# Mutating a nanobody against an Enterocloster HPr family phosphocarrier protein

Target, the HPr family phosphocarrier protein from Enterocloster: MLMRQVDLKAMAVRPISISYLIQTANQFDCDIYMMSSRESANVKNYDEMKKVSMNMSPLVFYFKGSDEEEAGERIQRIFTLS

Starting nanobody, numbered sequentially along the chain: QVQLQESGGGLVQPGGSLRLSCAASGLTFSSNVMGWFRQAPGKEREFVAMILWAFGVTDYADSVKGRFTISRDNGKNTVYLQMDSLKPEDTAVYYCAAPTNPNGRYDVKENYDSWGQGTQVTVSS

All complexes here were modelled, and the binding outcomes drawn from them are predictions, not measurements.

## Step 1: N32P/Y106R

The starting nanobody was the first parent, the design each variant had to beat. Its N32, in CDR1, touched target M35. Y106, in CDR3, lay against target M1, M3 and Y62 and shared a backbone hydrogen bond with M1.

The variant was predicted to bind about as well as the parent and was not kept. P32 still touched M35. R106 retained the backbone bond and the M3 contact, while binder D59 gained a hydrogen bond to M1's backbone. The aromatic ring seemed dispensable, though the changes could have offset each other.

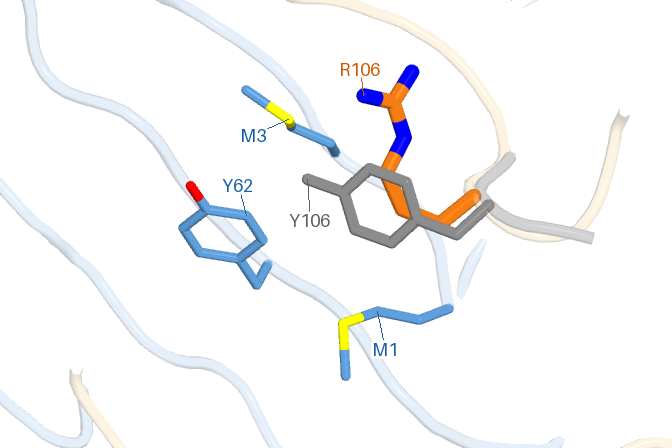
Y106R beside target M1, M3 and Y62, with the old side chain gray, the new one orange and target residues blue. In every panel, a dashed line is a polar contact in that particular model; the text goes by what most predictions agree on, which may be fewer bonds.

## Step 2: Y106F

This mutation removed only the hydroxyl from the tyrosine resting on target M1, M3 and Y62.

Predicted binding strength seemed level with the parent, which stayed. F106 reproduced the tyrosine's contacts, so the hydroxyl probably contributed little.

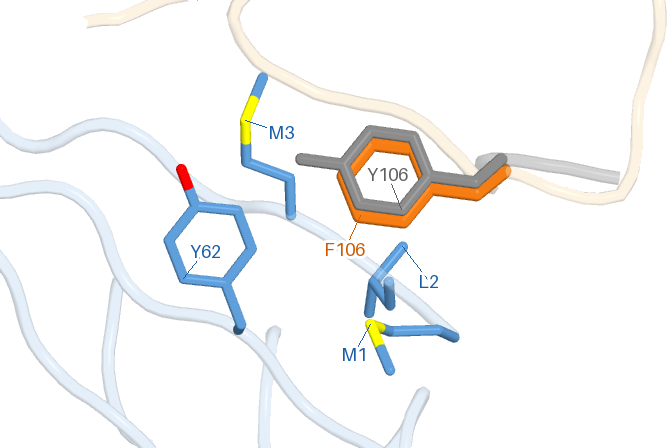
Y106F with target M1, L2, M3 and Y62.

## Step 3: N32W

Binder N32, next to target M35, became a bulky tryptophan.

Computed affinity was essentially unchanged, and N32 was retained. W32 made no lasting contact with the target, suggesting that the M35 contact at this position mattered little.

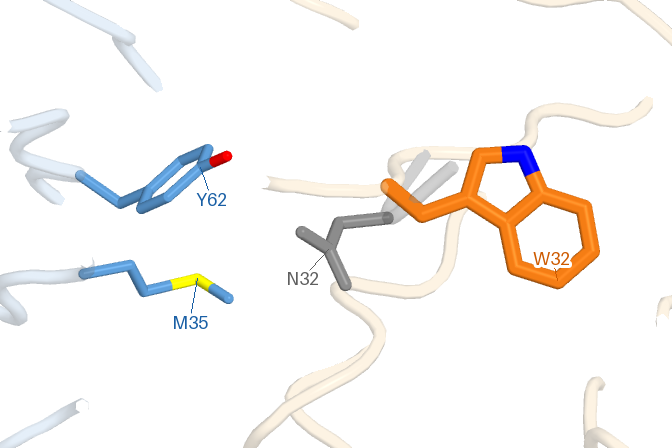
N32W with target M35 and Y62.

## Step 4: V57K/G104A

V57, in CDR2, rested on target Y33. G104, in CDR3, was hydrogen-bonded backbone to backbone with M3 in a target strand.

With both mutations made, the predicted interaction was weakened, and the pair was dropped. The model could not place the binder reliably, leaving no contacts to explain the loss or assign it to either mutation.

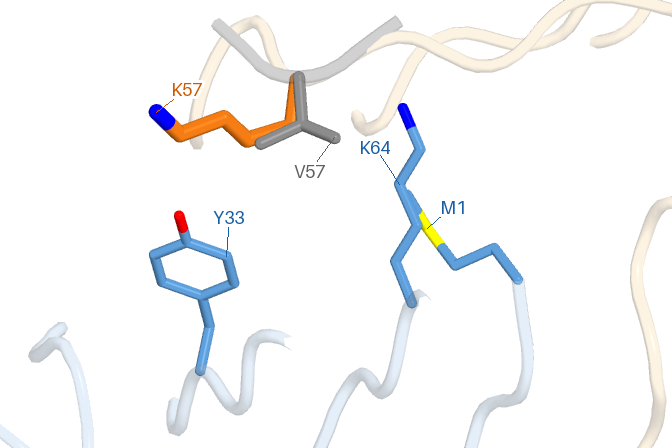
V57K with target M1, Y33 and K64.

## Step 5: S30P/A54V

S30, in CDR1, had no consistent target contact, and A54, in CDR2, touched target M35.

The variant was predicted to bind more tightly and became the parent. P30 only grazed target V60 and Y62, and V54 stayed against M35. Proline may have stiffened CDR1, or valine may have covered the methionine better, but the effects were not separated.

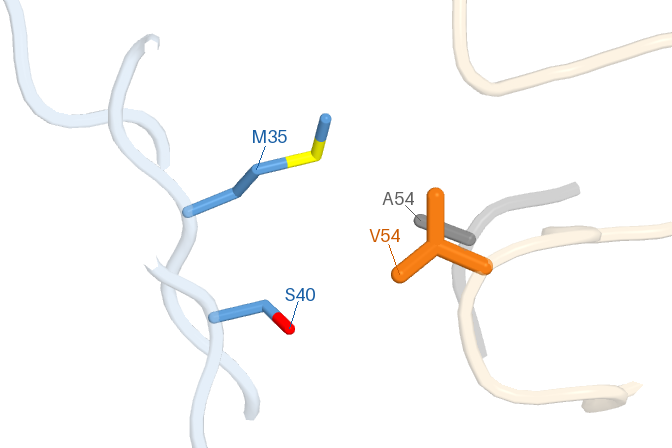
A54V with target M35 and S40.

## Step 6: Y106T

In the new parent, Y106 kept its backbone bond to target M1 but leaned only on M3.

Predicted binding strength was much higher with threonine, and this variant became the parent. T106 preserved the backbone bond, added a hydrogen bond from its side chain to M1's backbone, and touched both M1 and M3. Binder P102 shifted from target Q5 to M3 and V60, while binder F55 left target Y62 and binder D59 left target K64. A short side chain probably placed its hydroxyl where the target backbone could use it, which tyrosine, phenylalanine and arginine could not do.

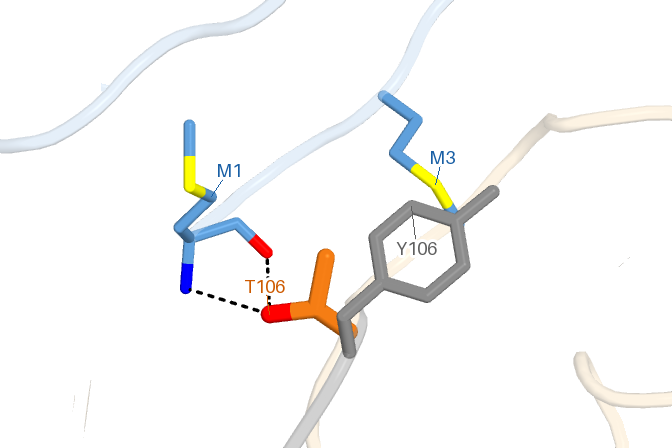
Y106T with target M1 and M3.

## Step 7: G104F

A phenyl ring was introduced at the binder glycine that paired with target M3's backbone.

Computed affinity was sharply reduced, so glycine stayed. F104 kept the backbone bond and touched M3, but binder V33, P99 and P102 all lost contact with that methionine, and P102 moved to target Q5. The ring apparently disturbed a useful nonpolar cluster around M3.

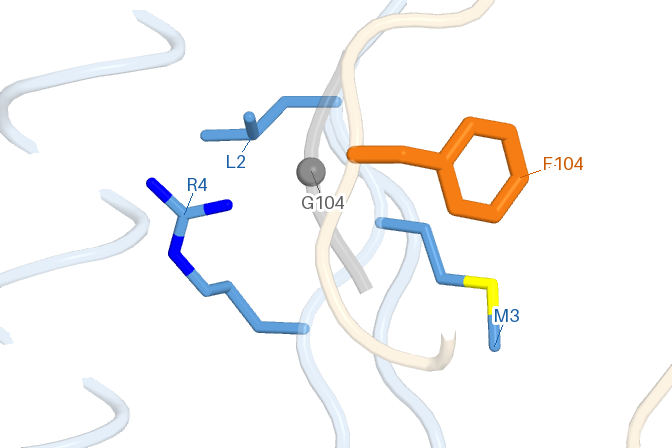
G104F with target L2, M3 and R4.

## Step 8: V54S/P99F

Binder V54 lay against target M35, and P99, in CDR3, against target M3.

Together the mutations weakened the predicted interaction and were discarded. Both new residues kept those partners, but binder V33 and P102 lost M3, and P102 traded target V60 for Q5. Crowding by F99 was a plausible cause, as was putting a polar serine beside M35.

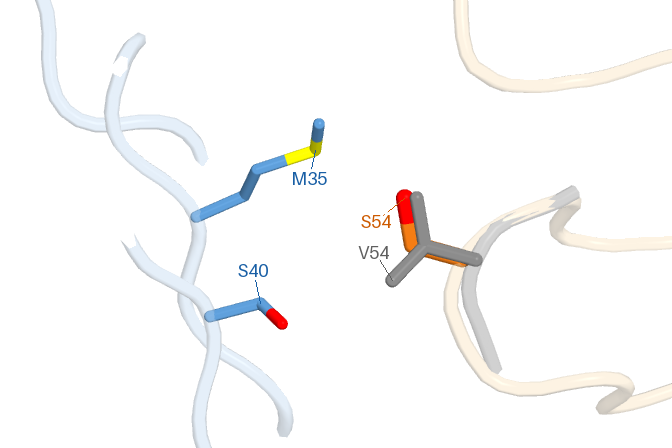
V54S with target M35 and S40.

## Step 9: F55W/P99V

F55, in CDR2, covered target Y33, M35, S40 and A41, while binder P99 touched target M3.

The variant was expected to bind more tightly than the parent and replaced it. W55 gave up A41 but extended to target M34 and Y62, and V99 stayed on M3. Binder N32 reached target Y62 and binder P102 regained target Q5, although binder V54 left M35. The broader indole may have suited this largely nonpolar strand surface, and valine may have fitted beside M3 without crowding. Neither was tested alone.

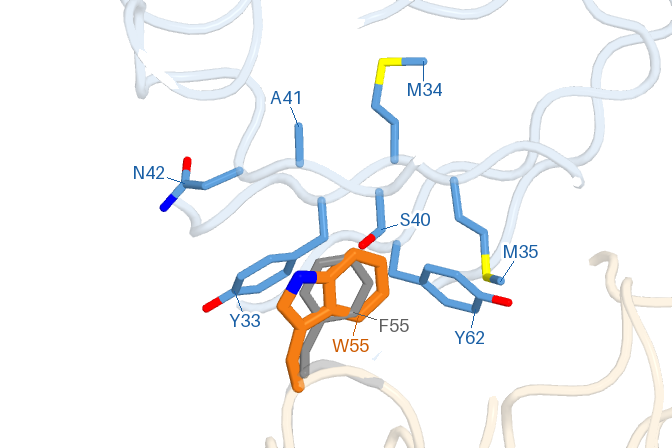
F55W with target Y33, M34, M35, S40, A41, N42 and Y62.

## Step 10: T58N/G104Y

Both binder residues made hydrogen bonds involving their backbones: T58, in CDR2, to target K64, and G104 to target M3.

Predicted binding strength was lower than the parent's, and the pair was set aside. Both bonds survived, but binder D59 lost its bond to target M1. The earlier G104F result made tyrosine the likelier cause, without clearing N58.

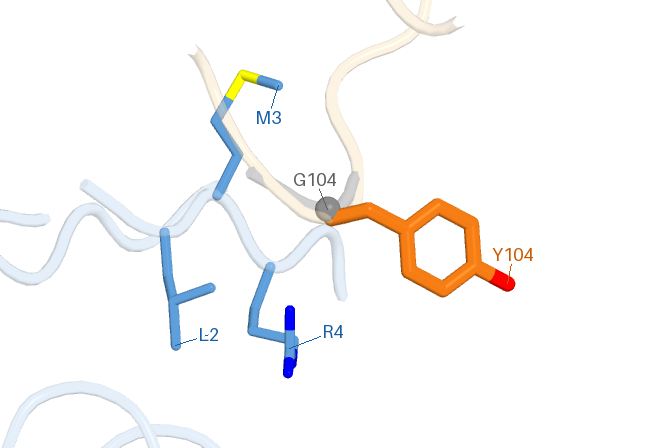
G104Y with target L2, M3 and R4.

## Step 11: L52G/N101K

L52, in CDR2, sat against target M1 and Y62. N101, in CDR3, hydrogen-bonded to target Q5.

Computed affinity was greatly reduced, and the parent stood. G52 scarcely reached Y62, and K101 found no stable partner. Binder N32 lost target M35 and Y62, and binder W55 lost target Y33. New contacts, including a salt bridge from binder D59 to target K64, evidently did not compensate. The missing leucine bulk and the lost Q5 bond could each have contributed.

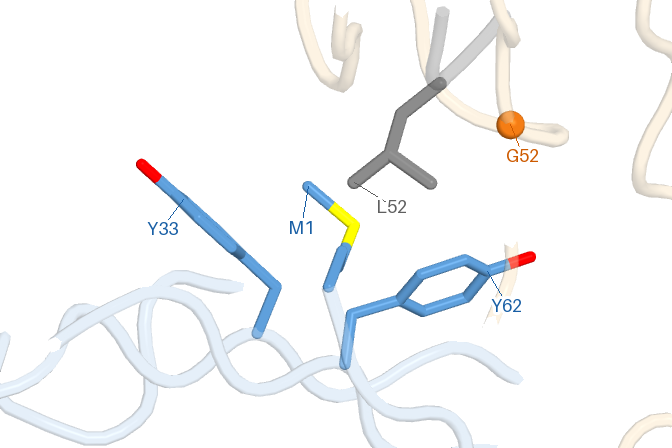
L52G with target M1, Y33 and Y62.

## Step 12: G104W/T106L

Binder G104 and T106 paired with the backbones of target M3 and M1, respectively, and T106 also bonded to M1 through its hydroxyl.

Once both were replaced, the predicted interaction was severely undermined, and neither change was kept. The backbone pairing persisted, W104 reached target R4, and L106 added target L2. However, the hydroxyl bond disappeared, along with contacts from binder V33, N101 and P102 to target M3, Q5 and V60, respectively. Extra bulk seemed a poor substitute for a close polar fit.

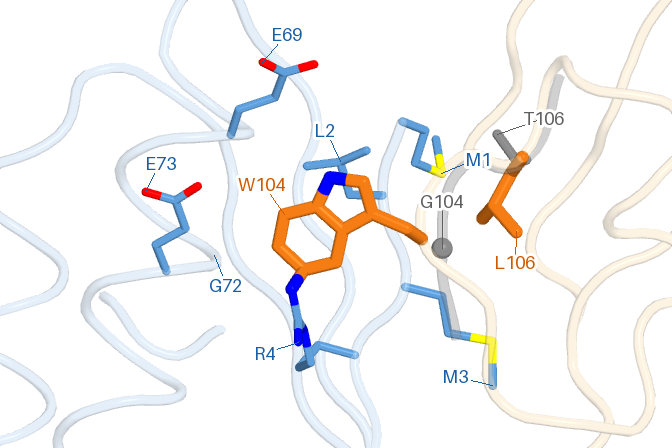
G104W/T106L with target M1, L2, M3, R4, E69, G72 and E73.

## Step 13: F29L/L52I

F29, in CDR1, spanned target M35, S36, S37, P58 and V60. Binder L52 touched target M1 and Y62.

The variant was predicted to bind far less tightly and was dropped. L29 reached only M35 and S37. I52 kept leucine's partners, but binder N32 lost Y62 and binder V33 lost target M3. The smaller residue at 29 probably left the target's loops less covered, and isoleucine's branching may have shifted its neighbors.

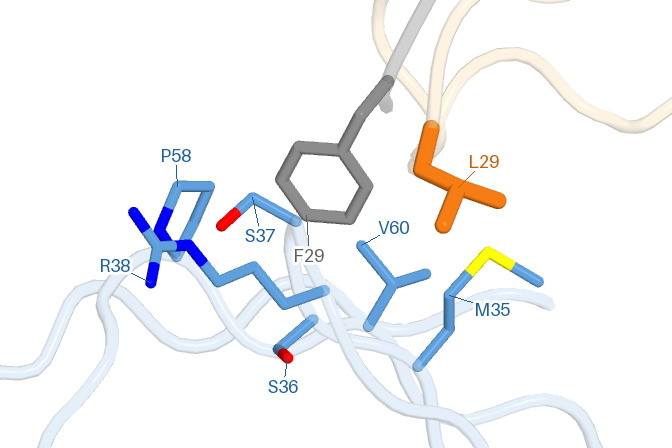
F29L with target M35, S36, S37, R38, P58 and V60.

## Step 14: R105Y

R105, in CDR3, formed salt bridges with E68 and E69 on a target helix.

Predicted binding strength seemed level with the parent, and arginine was retained. Y105 lay against target L2 and hydrogen-bonded to E69. These contacts apparently made up for the salt bridges, so a positive charge did not appear essential.

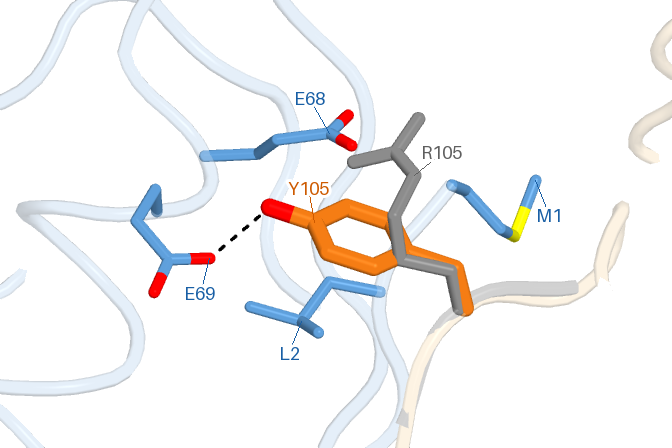
R105Y with target M1, L2, E68 and E69.

## Step 15: N32E/P102L

Binder N32 touched target M35 and Y62, while P102, in CDR3, nestled against target M3, Q5 and V60.

Computed affinity was much reduced, and the pair was rejected. E32 kept only M35. L102 kept V60 and made a backbone bond with Q5 but left M3, as did binder V33; binder N101 lost its Q5 bond. Position 32 had tolerated earlier changes, which pointed to the loss of proline's loop-shaping ring, though the new charge could also have hurt.

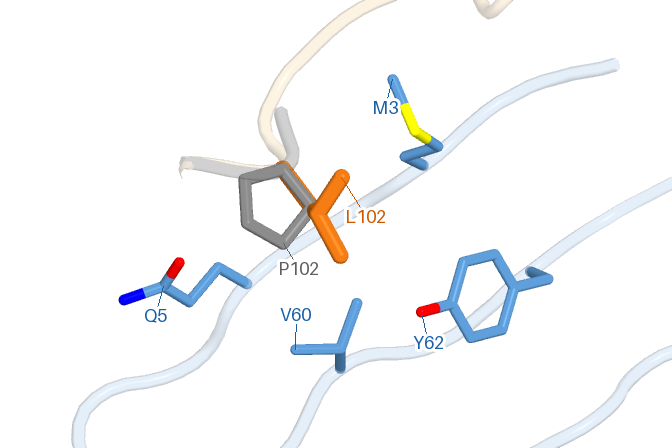
P102L with target M3, Q5, V60 and Y62.

## Step 16: D59S/P102T

D59, in CDR2, hydrogen-bonded to target M1's backbone, and binder P102 contacted target M3, Q5 and V60.

These mutations weakened the predicted interaction, so the parent stayed. S59 only brushed M1. T102 and binder N103 formed hydrogen bonds with Q5, but binder V33 and T102 were off M3, binder N101 lost Q5, and binder W55 lost target M35. Extra polar contacts again seemed unable to replace the packing around M3, although the lost D59 bond may have shared the blame.

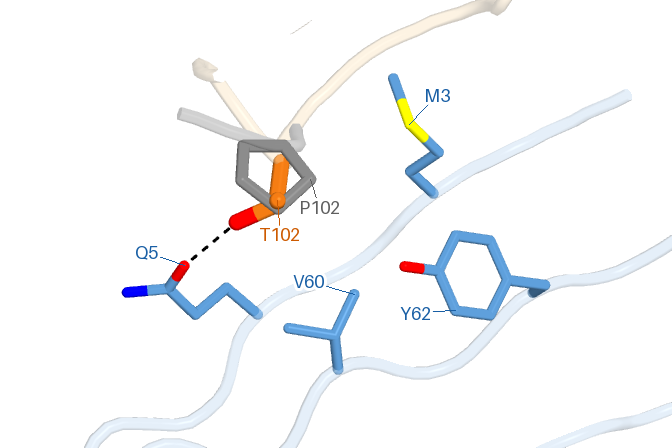
P102T with target M3, Q5, V60 and Y62.

## Step 17: N103D

N103, in CDR3, made only glancing contact with target M3, R4 and Q5.

The variant was expected to bind about as well as the parent and was not adopted. D103 formed a salt bridge with R4, whose benefit may have been cancelled by the cost of shedding water from both charges.

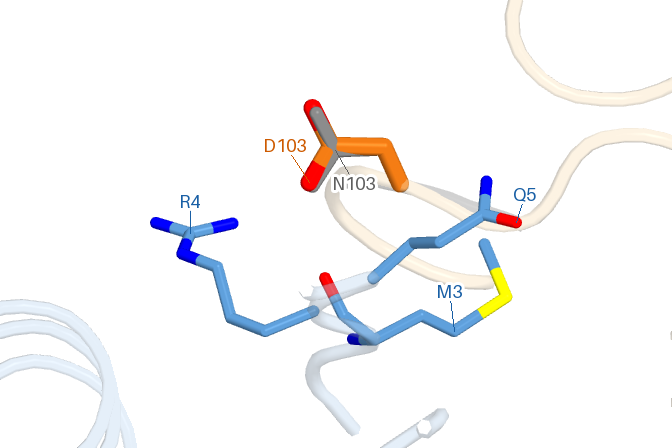
N103D with target M3, R4 and Q5.

## Step 18: L52I/G104S

Binder L52 rested on target M1 and Y62, and binder G104 paired with target M3's backbone.

Predicted binding strength was far lower, and both original residues were retained. The direct contacts survived, but binder N32 lost target Y62 and binder N101 lost target Q5. These modest shifts did not fully explain the drop. Each position had featured in earlier losses, so either might have required its exact shape.

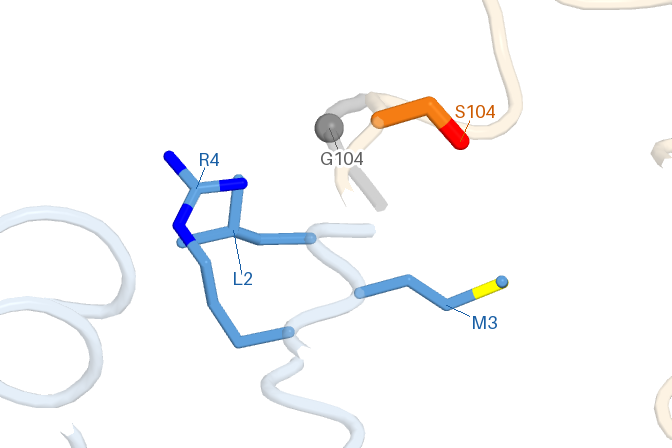
G104S with target L2, M3 and R4.

## Step 19: F29L/R105I

Binder F29 covered target M35, S36, S37, P58 and V60, and binder R105 paired with target E68 and E69.

Computed affinity was reduced, and the variant was discarded. L29 had no persistent target contact, and binder P102 left target Q5. I105 touched target L2 but, unlike arginine or tyrosine, could not bond to the glutamates. Either the missing ring at 29 or the missing polar group at 105 could have explained the loss.

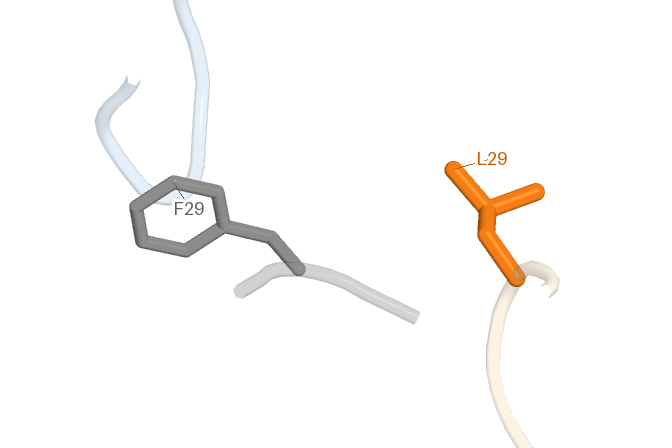
F29L with the old binder laid onto the new pose, where no target residue is close enough to be drawn.

## The final design

The best design came from step 9 and carried S30P/A54V/F55W/P99V/Y106T. It was predicted to bind far more tightly than the starting nanobody, with a confidently modelled interface.

Final sequence: QVQLQESGGGLVQPGGSLRLSCAASGLTFPSNVMGWFRQAPGKEREFVAMILWVWGVTDYADSVKGRFTISRDNGKNTVYLQMDSLKPEDTAVYYCAAVTNPNGRTDVKENYDSWGQGTQVTVSS

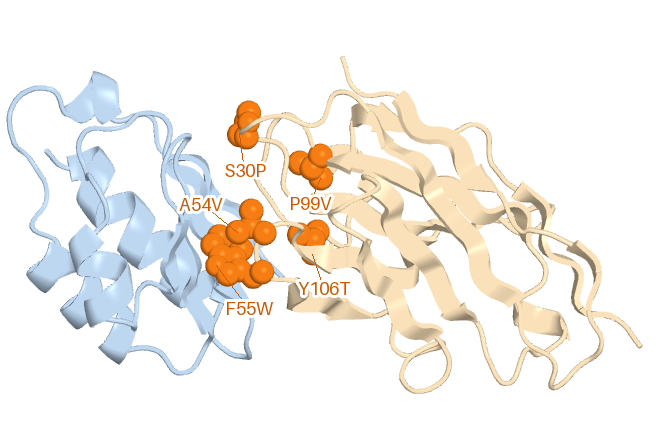
The whole final complex, with the target pale blue, the binder pale orange and side chains that differ from the start as orange spheres.

## What this target wants from a binder

The predictions favored close backbone pairing between CDR3 and the target's N-terminus. Threonine at binder position 106, with a hydroxyl near target M1's backbone, gave the only gain traced to a single mutation. Glycine was preferred at 104: every variant replacing it fared worse, although only phenylalanine was tested alone. Compact nonpolar residues at binder V33, V99 and P102 surrounded target M3, and many weaker variants disturbed this cluster.

On the neighboring strands and loops, the predictions favored broad aromatic rings at binder positions 29 and 55, around target M35, and leucine at 52, against target M1 and Y62. These preferences, like those for binder P30, V54, V99 and P102, rested on paired mutations.

Binder T58, D59 and N101 supplied hydrogen bonds to target K64, M1 and Q5. Position 105 accepted arginine or tyrosine, both able to engage target E69, and positions 32 and 103 tolerated some change. The predictions argued against adding a side chain at 104, shrinking 29 or 52, or replacing P102, and new salt bridges or hydrogen bonds did not rescue variants that lost the surrounding fit.